# A minibinder for the ribonuclease P protein, mutation by mutation

The starting design is a helical minibinder of 65 residues that lays its second and third helices against the protein component of ribonuclease P from Bacillota. Every verdict on binding comes from a predicted score for the interface, and the structures too are computed, not measured.

Target sequence: MDVRVTLKKNYEFRRLYRKGKTAVTPYLVIYSMKTGRGANRVGYTVSTKLGKAVVRNRARRRLREVYRLNSDKLISGVDMVIVARSACVTADFAKIEKAFLHACGELGLIKGEEK

Starting binder: EETFEEVLKEFMEKAKKLGSEEAEFVVLNFEKLYKSGKLKDMSPKELKEILEALFERIEEEEKDQ

Folding the sequences together gives this model.
């Protein structure tokens, strides 16, 4: 079970698309916004064109796991949407994880690495 | 077949037809990323795939209204 608060309403995703900072990696795109308060919230966008339900569920699970394993490295008060790219389905998990953390660093989300 | 500029133009036209400011901002954001060289390792097809995913989410909200 995901122990992190998730984004649920579609308008929350659209707000991040409109106002959030963006980082692009080969496996995923991150939209983020610092809310300044509260627990981190995360949402996932997995296009129907990425594949059949099994493929899409795999992408979602891999992205949720990357976030789950690394969320304690992030600052508080962040809303984030992680958009799956097709390569995240088959790529080595460690490569996705490294890309996620690098992107978070570029967005200023990593504890103690803020610039 | 398509260039980055053609993909961006196609999606801006789609955004305007939808009447969606959020869709327009999405395209403008990727146009800025393209012009700043941050999409250099991406193909135009891959850009199109990302934009399709983002528009799909936006279109869901418009159906719910």
């Amino acid at each position: 079970m995901d122990v992190r608060v998730t984004l649920k309403k579609n308008y929350e995703f659209r707000r991040l698309y409109r106002k959030g900072k963006t980082a692009v990696t080969p496996y995923l795109v991150i939209y983020s916004m610092k809310t300044g308060r509260g627990a981190n919230r995360v949402g996932y966008t997995v296009s129907t064109k990425l594949g059949k339900a099994v493929v899409r569920n795999r992408a979602r699970r891999r992205l949720r796991e990357v976030y789950r394993l690394n969320s304690d490295k992030l600052i508080s008060g962040v809303d984030m949407v992680i958009v799956a790219r097709s390569a995240c389905v088959t790529a080595d998990f460690a490569k996705i994880e490294k890309a996620f953390l690098h992107a978070c660093g570029e967005l200023g989300l990593i504890k103690g690495e803020e610039k | 077949e398509e260039t980055f500029e053609e993909v961006l133009k196609e999606f801006m036209e789609k955004a305007k037809k939808l009447g969606s400011e959020e869709a327009e901002f999405v395209v403008l954001n990727f146009e800025k990323l393209y012009k700043s060289g941050k999409l250099k390792d991406m193909s135009p097809k891959e850009l199109k795939e990302i934009l399709e995913a983002l528009f799909e989410r936006i279109e869901e909200e418009e159906k719910d209204q």

In binder helix 3, I50 rests on target V29 and R85, L54 on target Y17 and Y31, and R57 on target F13 and Y17. Helix 2 sets V26 against target Y17, while its N29 hydrogen-bonds to target T22. Around these contacts, binder glutamates form salt bridges with target R14, R18, K49 and R85.

Each trial mutates the parent, meaning the best binder so far.

## 1. F25->A and F30->H

Together, F25->A and F30->H are predicted to weaken binding greatly. In helix 2, A25 still meets target R18, and H30 hydrogen-bonds to target Y31, which F30 only grazes. However, binder E21 loses its salt bridge to target R18, and binder N29 shifts its hydrogen bond from target T22 to the backbone of Y17. Neither mutation can be blamed alone.

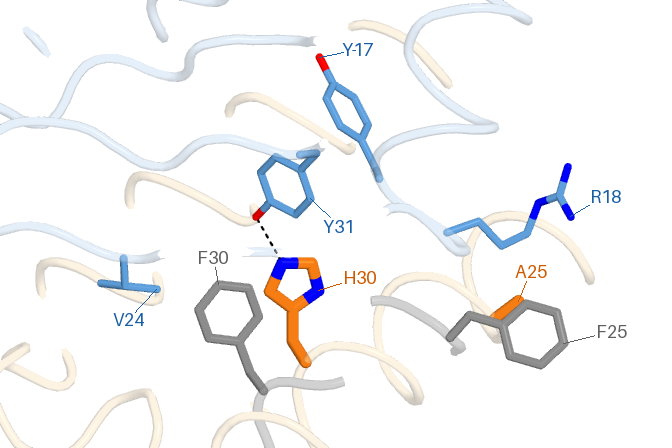
F25->A and F30->H, with old side chains in gray, new ones in orange, and target Y17, R18, V24 and Y31 in blue. Each close-up shows one of several predicted models, with close polar atoms joined by dashes; the description keeps to bonds found in a majority of the models.

## 2. Q65->E

Q65->E leaves predicted binding about the same, so the parent stays. Neither side chain at the binder's C-terminus holds a lasting contact with the target.

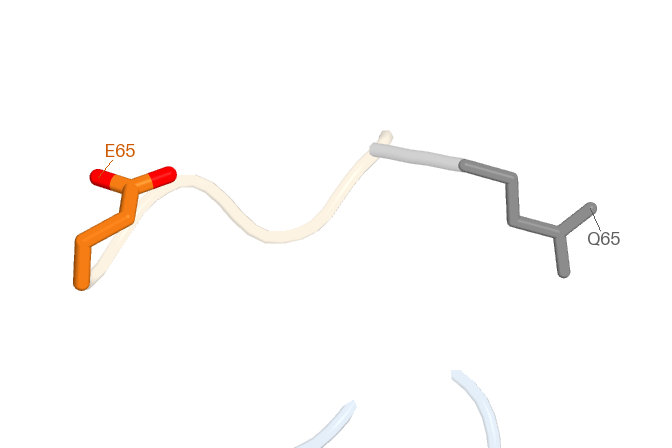
Q65->E, with the old binder overlaid on the new pose and no target residue near enough to draw.

## 3. I50->F

I50->F is strongly disfavored by the calculation. The ring keeps target V29 but exchanges R85 for V83. Farther along helix 3, binder E56 loses its contact with target S47 and its hydrogen bond to the T48 backbone. The bulkier side chain may disturb how the helix sits.

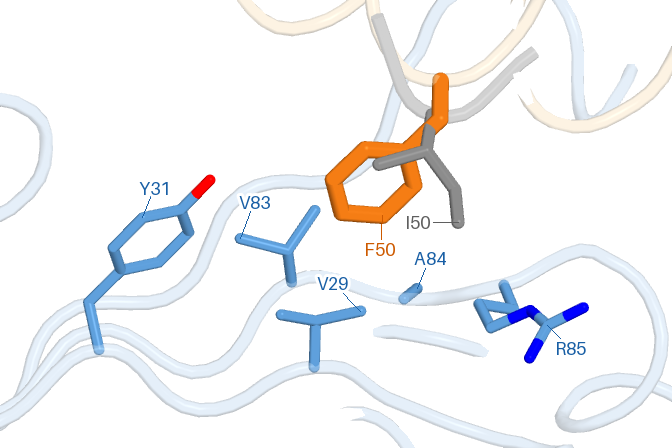
I50->F among target V29, Y31, V83 and R85.

## 4. E46->D and E52->D

With E46->D and E52->D, the design is level with the parent by the score and is not kept. Both helix 3 salt bridges survive, D46 to target R85 and D52 to target K49, so these pairings seem to tolerate a shorter acid.

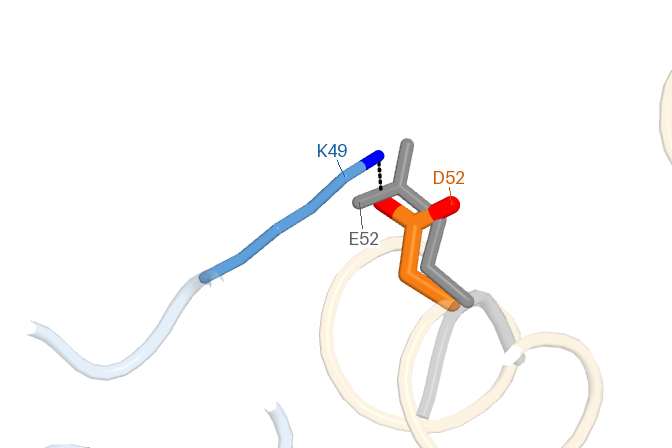
E52->D beside target K49.

## 5. L39->V and L54->K

L39->V and L54->K are predicted to diminish binding sharply. In the parent, loop residue L39 only brushes target V24, whereas L54 lies against target Y17 and Y31. The mutant cannot be placed reliably on the target. Burying a charge among those rings is a plausible cause, although the two mutations are not separated.

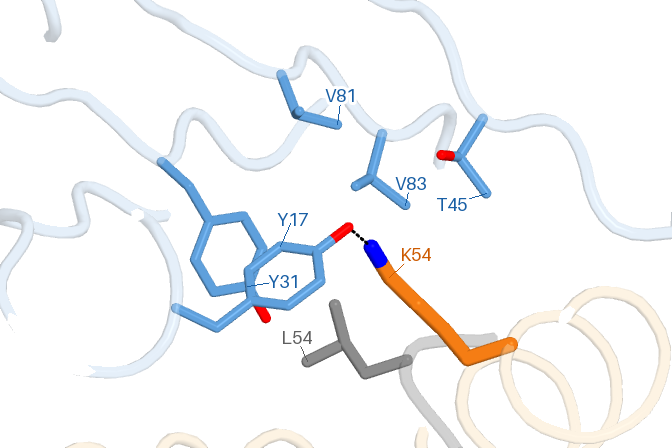
L54->K with target Y17, Y31, T45, V81 and V83.

## 6. E61->D

E61->D makes little difference to the calculation and is dropped. In helix 3, E61 touches target N10 and pairs with R14, while the shorter aspartate hardly reaches target N10 and F13. That salt bridge therefore appears dispensable.

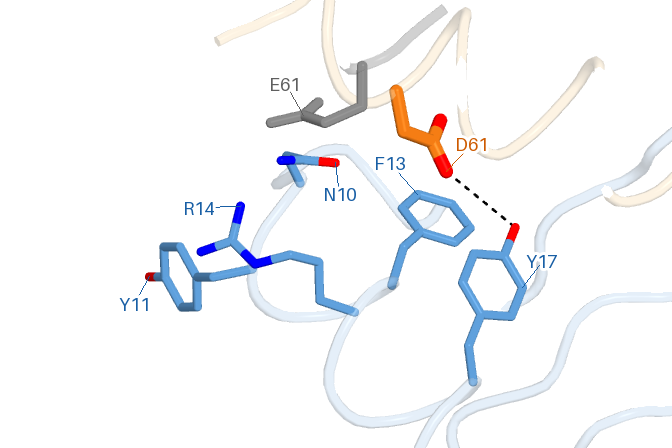
E61->D near target N10, F13, R14 and Y17.

## 7. N29->T and E46->D

Combining N29->T with E46->D has no clear effect on predicted binding, and the parent stands. Binder T29 rests against target T22 in place of the old hydrogen bond, and D46 again pairs with target R85. Simple contact with T22 may be enough.

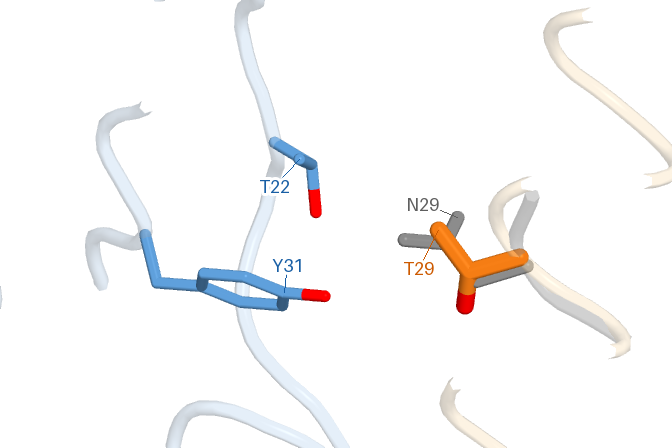
N29->T beside target T22 and Y31.

## 8. F25->S

F25->S roughly ties with the parent by the score and is set aside. Serine still contacts target R18, which suggests that the aromatic ring adds little at this spot on helix 2.

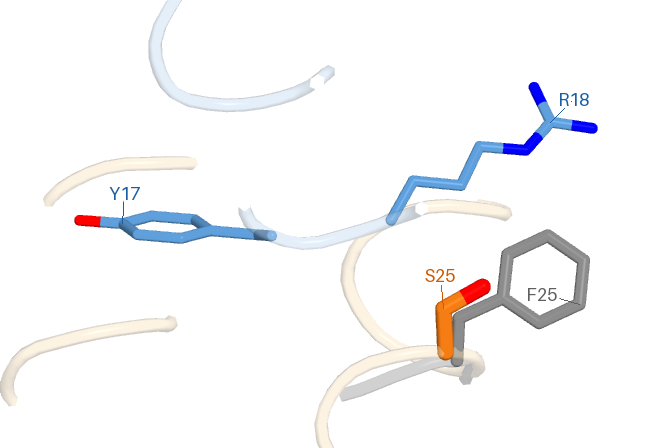
F25->S beside target Y17 and R18.

## 9. F30->N

F30->N is far inferior by the score. Binder F30 only skims target V24 and Y31, yet the asparagine variant has no dependable bound arrangement. Such light contacts do not explain so large a loss.

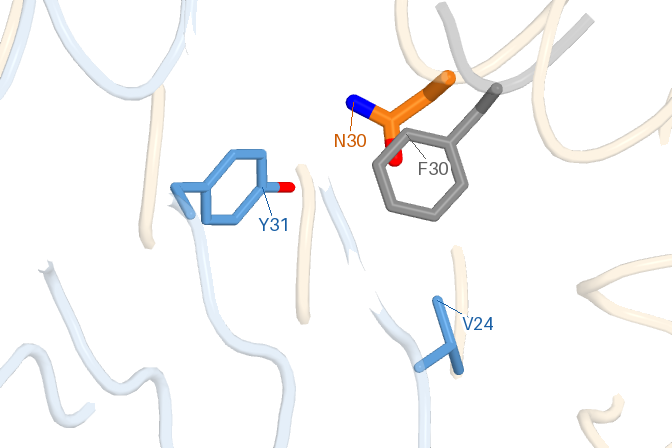
F30->N near target V24 and Y31.

## 10. F25->D and L54->N

The pair F25->D and L54->N is heavily disfavored by the calculation. The parent's F25 meets target R18 and its L54 meets target Y17 and Y31, but the mutant's placement is too uncertain to read. Since position 25 accepts serine, suspicion falls on the polar amide at 54, though the aspartate may contribute.

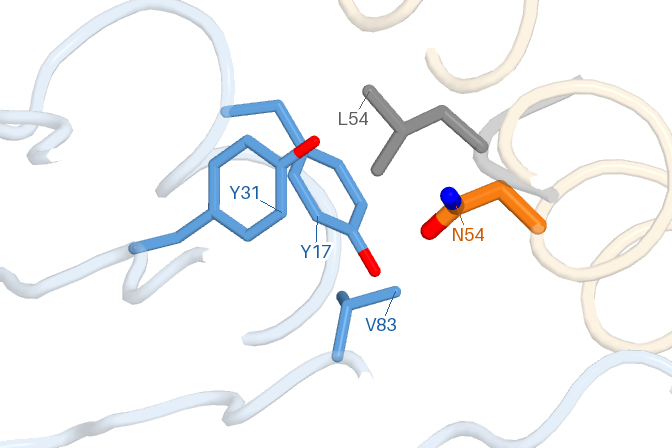
L54->N with target Y17, Y31 and V83.

## 11. E61->L

E61->L is predicted to strengthen binding. Leucine gives up the salt bridge to target R14 but nestles against N10, F13, R14 and Y17, with a backbone hydrogen bond to N10. Elsewhere, binder F30 gains target V24 and binder R57 gains target T45, while binder I58 leaves target Y17.

Aromatic rings and the hydrocarbon stem of an arginine offer a nonpolar surface, which probably suits leucine better than either acid. This design becomes the parent.

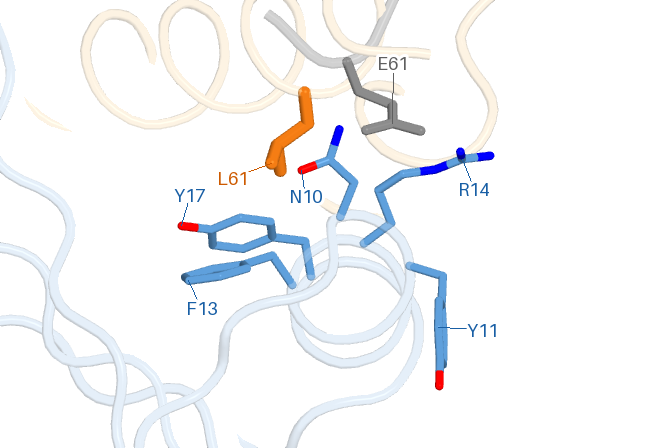
E61->L near target N10, F13, R14 and Y17.

## 12. D64->H

For D64->H, predicted binding is essentially unchanged, and the mutation is not retained. At the end of helix 3, either residue makes only glancing contact with target N10.

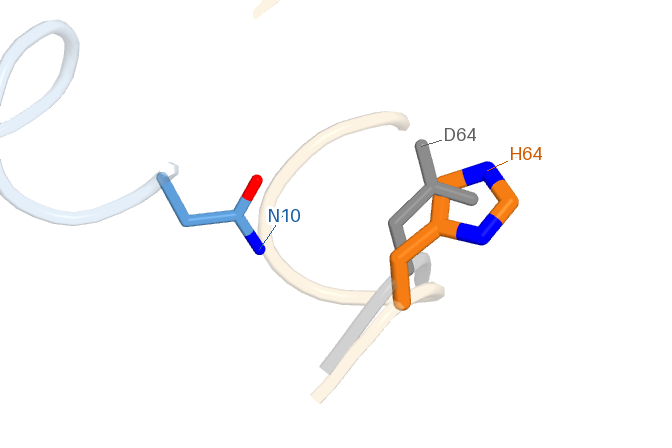
D64->H beside target N10.

## 13. E21->Y and E49->D

E21->Y with E49->D is predicted to diminish binding. Y21 in helix 2 forfeits the salt bridge to target R18, while D49 in helix 3 gains one to target K49, where the glutamate only grazes target S86. The binder also shifts, taking its F30 off target V24 and its I50 off target V29 and R85. That lost packing may outweigh the new contacts, but either mutation could be responsible.

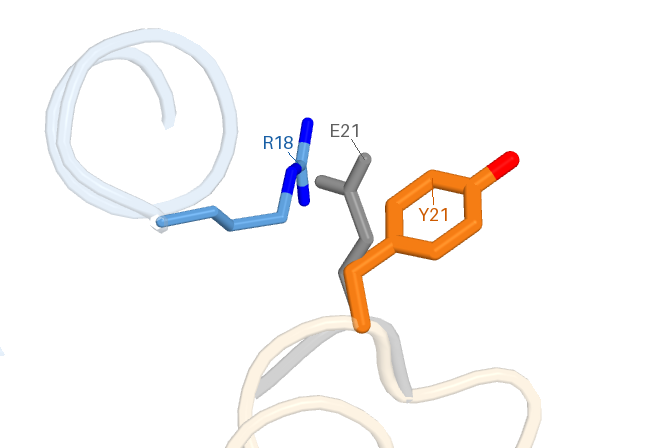
E21->Y near target R18, with the old binder overlaid on the new pose.

## 14. F11->H and R57->H

F11->H and R57->H together are predicted to boost binding. Binder position 11, in helix 1, has no persistent target contact before or after. In helix 3, R57 leans on target Y17 and T45, whereas H57 hydrogen-bonds to both and also touches F13. Binder I58 regains target Y17.

Histidine's compact ring can pack and hydrogen-bond at once, making position 57 the likelier source of the gain, though no variant isolates it. Both mutations join L61 in the new parent.

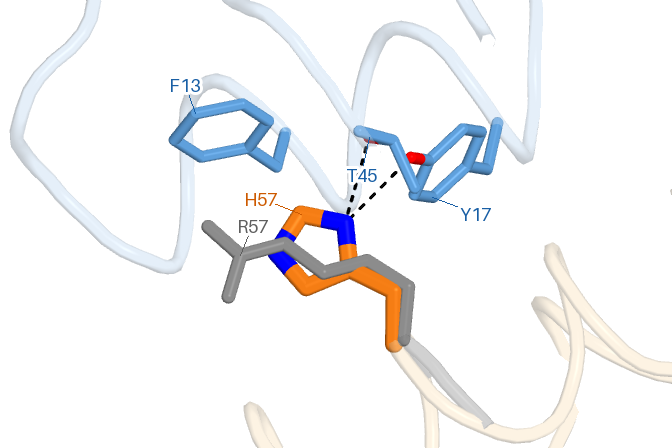
R57->H with target F13, Y17 and T45.

## 15. M42->W

M42->W is neutral in the calculation, so the parent remains. From a binder loop, tryptophan settles on target V24 and R85, which methionine scarcely reaches. Binder I50 meanwhile moves from target R85 to V83, so contact may be redistributed more than added.

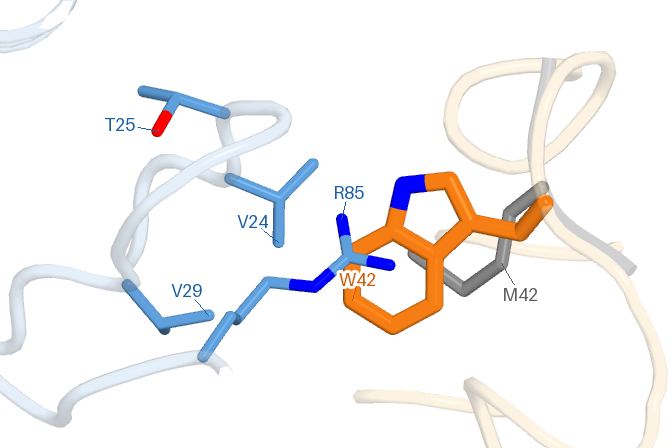
M42->W near target V24, T25, V29 and R85.

## 16. L54->F

L54->F is predicted to weaken binding severely. Phenylalanine keeps leucine's contacts with target Y17, Y31 and V83 and adds V29, but binder H57 loses its hydrogen bond to target T45. Alongside the double mutants carrying lysine or asparagine here, this suggests that the site selects for leucine's shape as well as its nonpolar character.

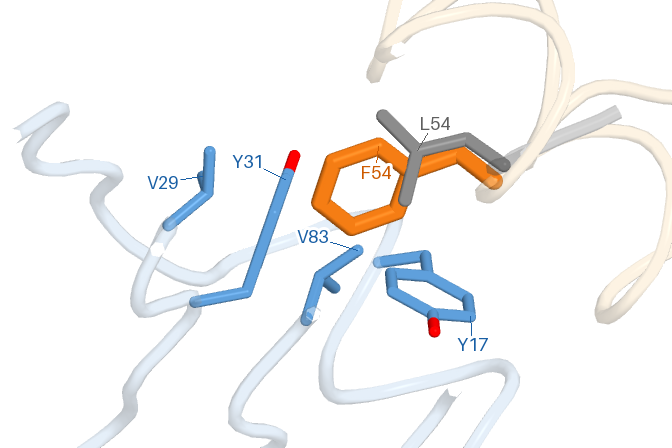
L54->F among target Y17, V29, Y31 and V83.

## 17. M42->W and E52->D

Pairing M42->W with E52->D gives a near tie by the score, and neither is adopted. Binder W42 again covers target V24 and R85. This time binder D52 loses the salt bridge to target K49, apparently at little cost.

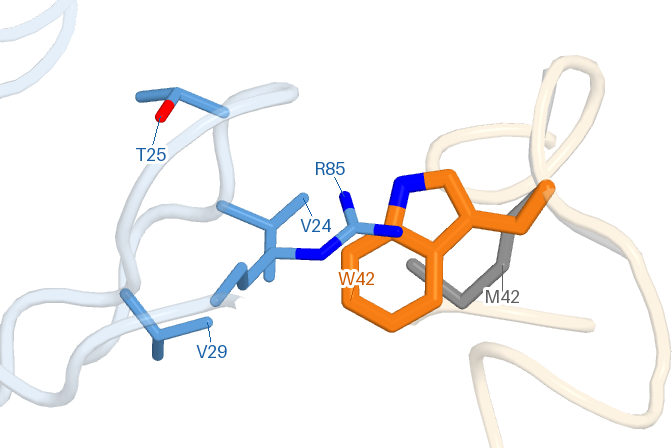
M42->W with target V24, T25, V29 and R85.

## 18. F25->S and F30->Q

F25->S and F30->Q leave predicted binding about where it is, and the parent is kept. Binder S25 adds hydrogen bonds to the backbone of target Y17 and R18, while Q30 loosens the contact with target V24. Binder E22 loses its salt bridge to target R14, and binder N29 its hydrogen bond to target T22.

Despite trials 1 and 9, then, position 30 does not strictly need phenylalanine. Glutamine may fit where histidine and asparagine do not, or S25 may compensate.

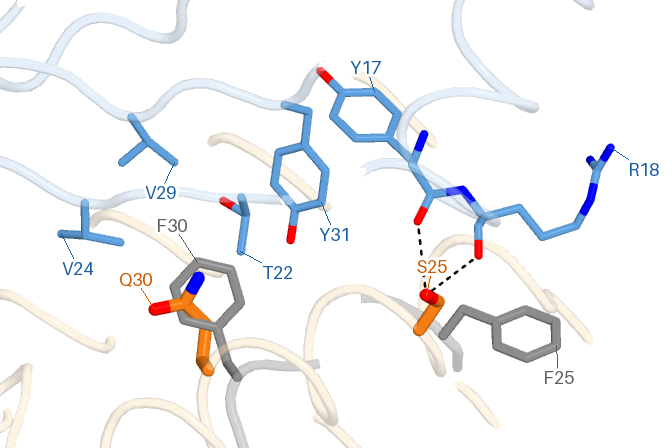
F25->S and F30->Q with target Y17, R18, T22, V24 and Y31.

## The final design

The best design is that of trial 14, carrying F11->H, R57->H and E61->L. It is far superior to the start by the score, and its interface is predicted with confidence.

Final binder: EETFEEVLKEHMEKAKKLGSEEAEFVVLNFEKLYKSGKLKDMSPKELKEILEALFEHIEELEKDQ

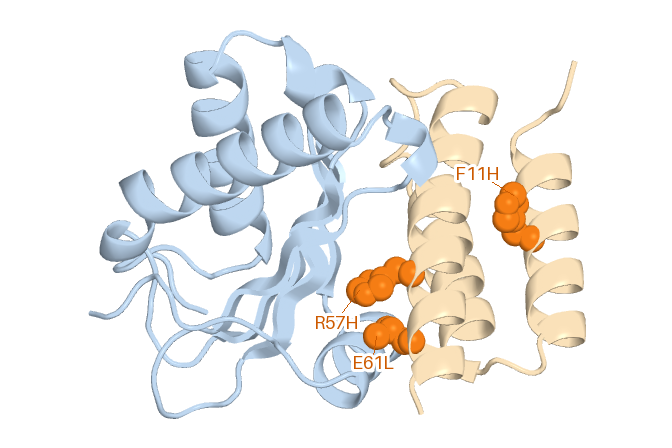
The whole final complex, with the target in pale blue, the binder in pale orange and the side chains that differ from the start as orange spheres.

## What this target wants from a binder

The predictions favor an interface carried by binder helix 3, lying across target F13, Y17, V29, Y31 and V83. They prefer medium-sized aliphatic side chains at binder I50, L54 and L61, and the best design has a histidine at 57 that hydrogen-bonds to target Y17 and T45. Binder E56 adds hydrogen bonds to target S47 and T48, while V26 and F30 supply nonpolar contact from helix 2.

The surrounding positions look more forgiving. Binder 46 and 52 accept either acid, 25 accepts serine, 29 threonine and 42 tryptophan, and the changes tried at 64 and 65 matter little.

The calculation disfavors phenylalanine at binder 50 or 54, and the designs with a charged or polar residue at 54. It also argues for caution at binder 30, where asparagine alone is very costly, and with changes that pull binder I50 off the target.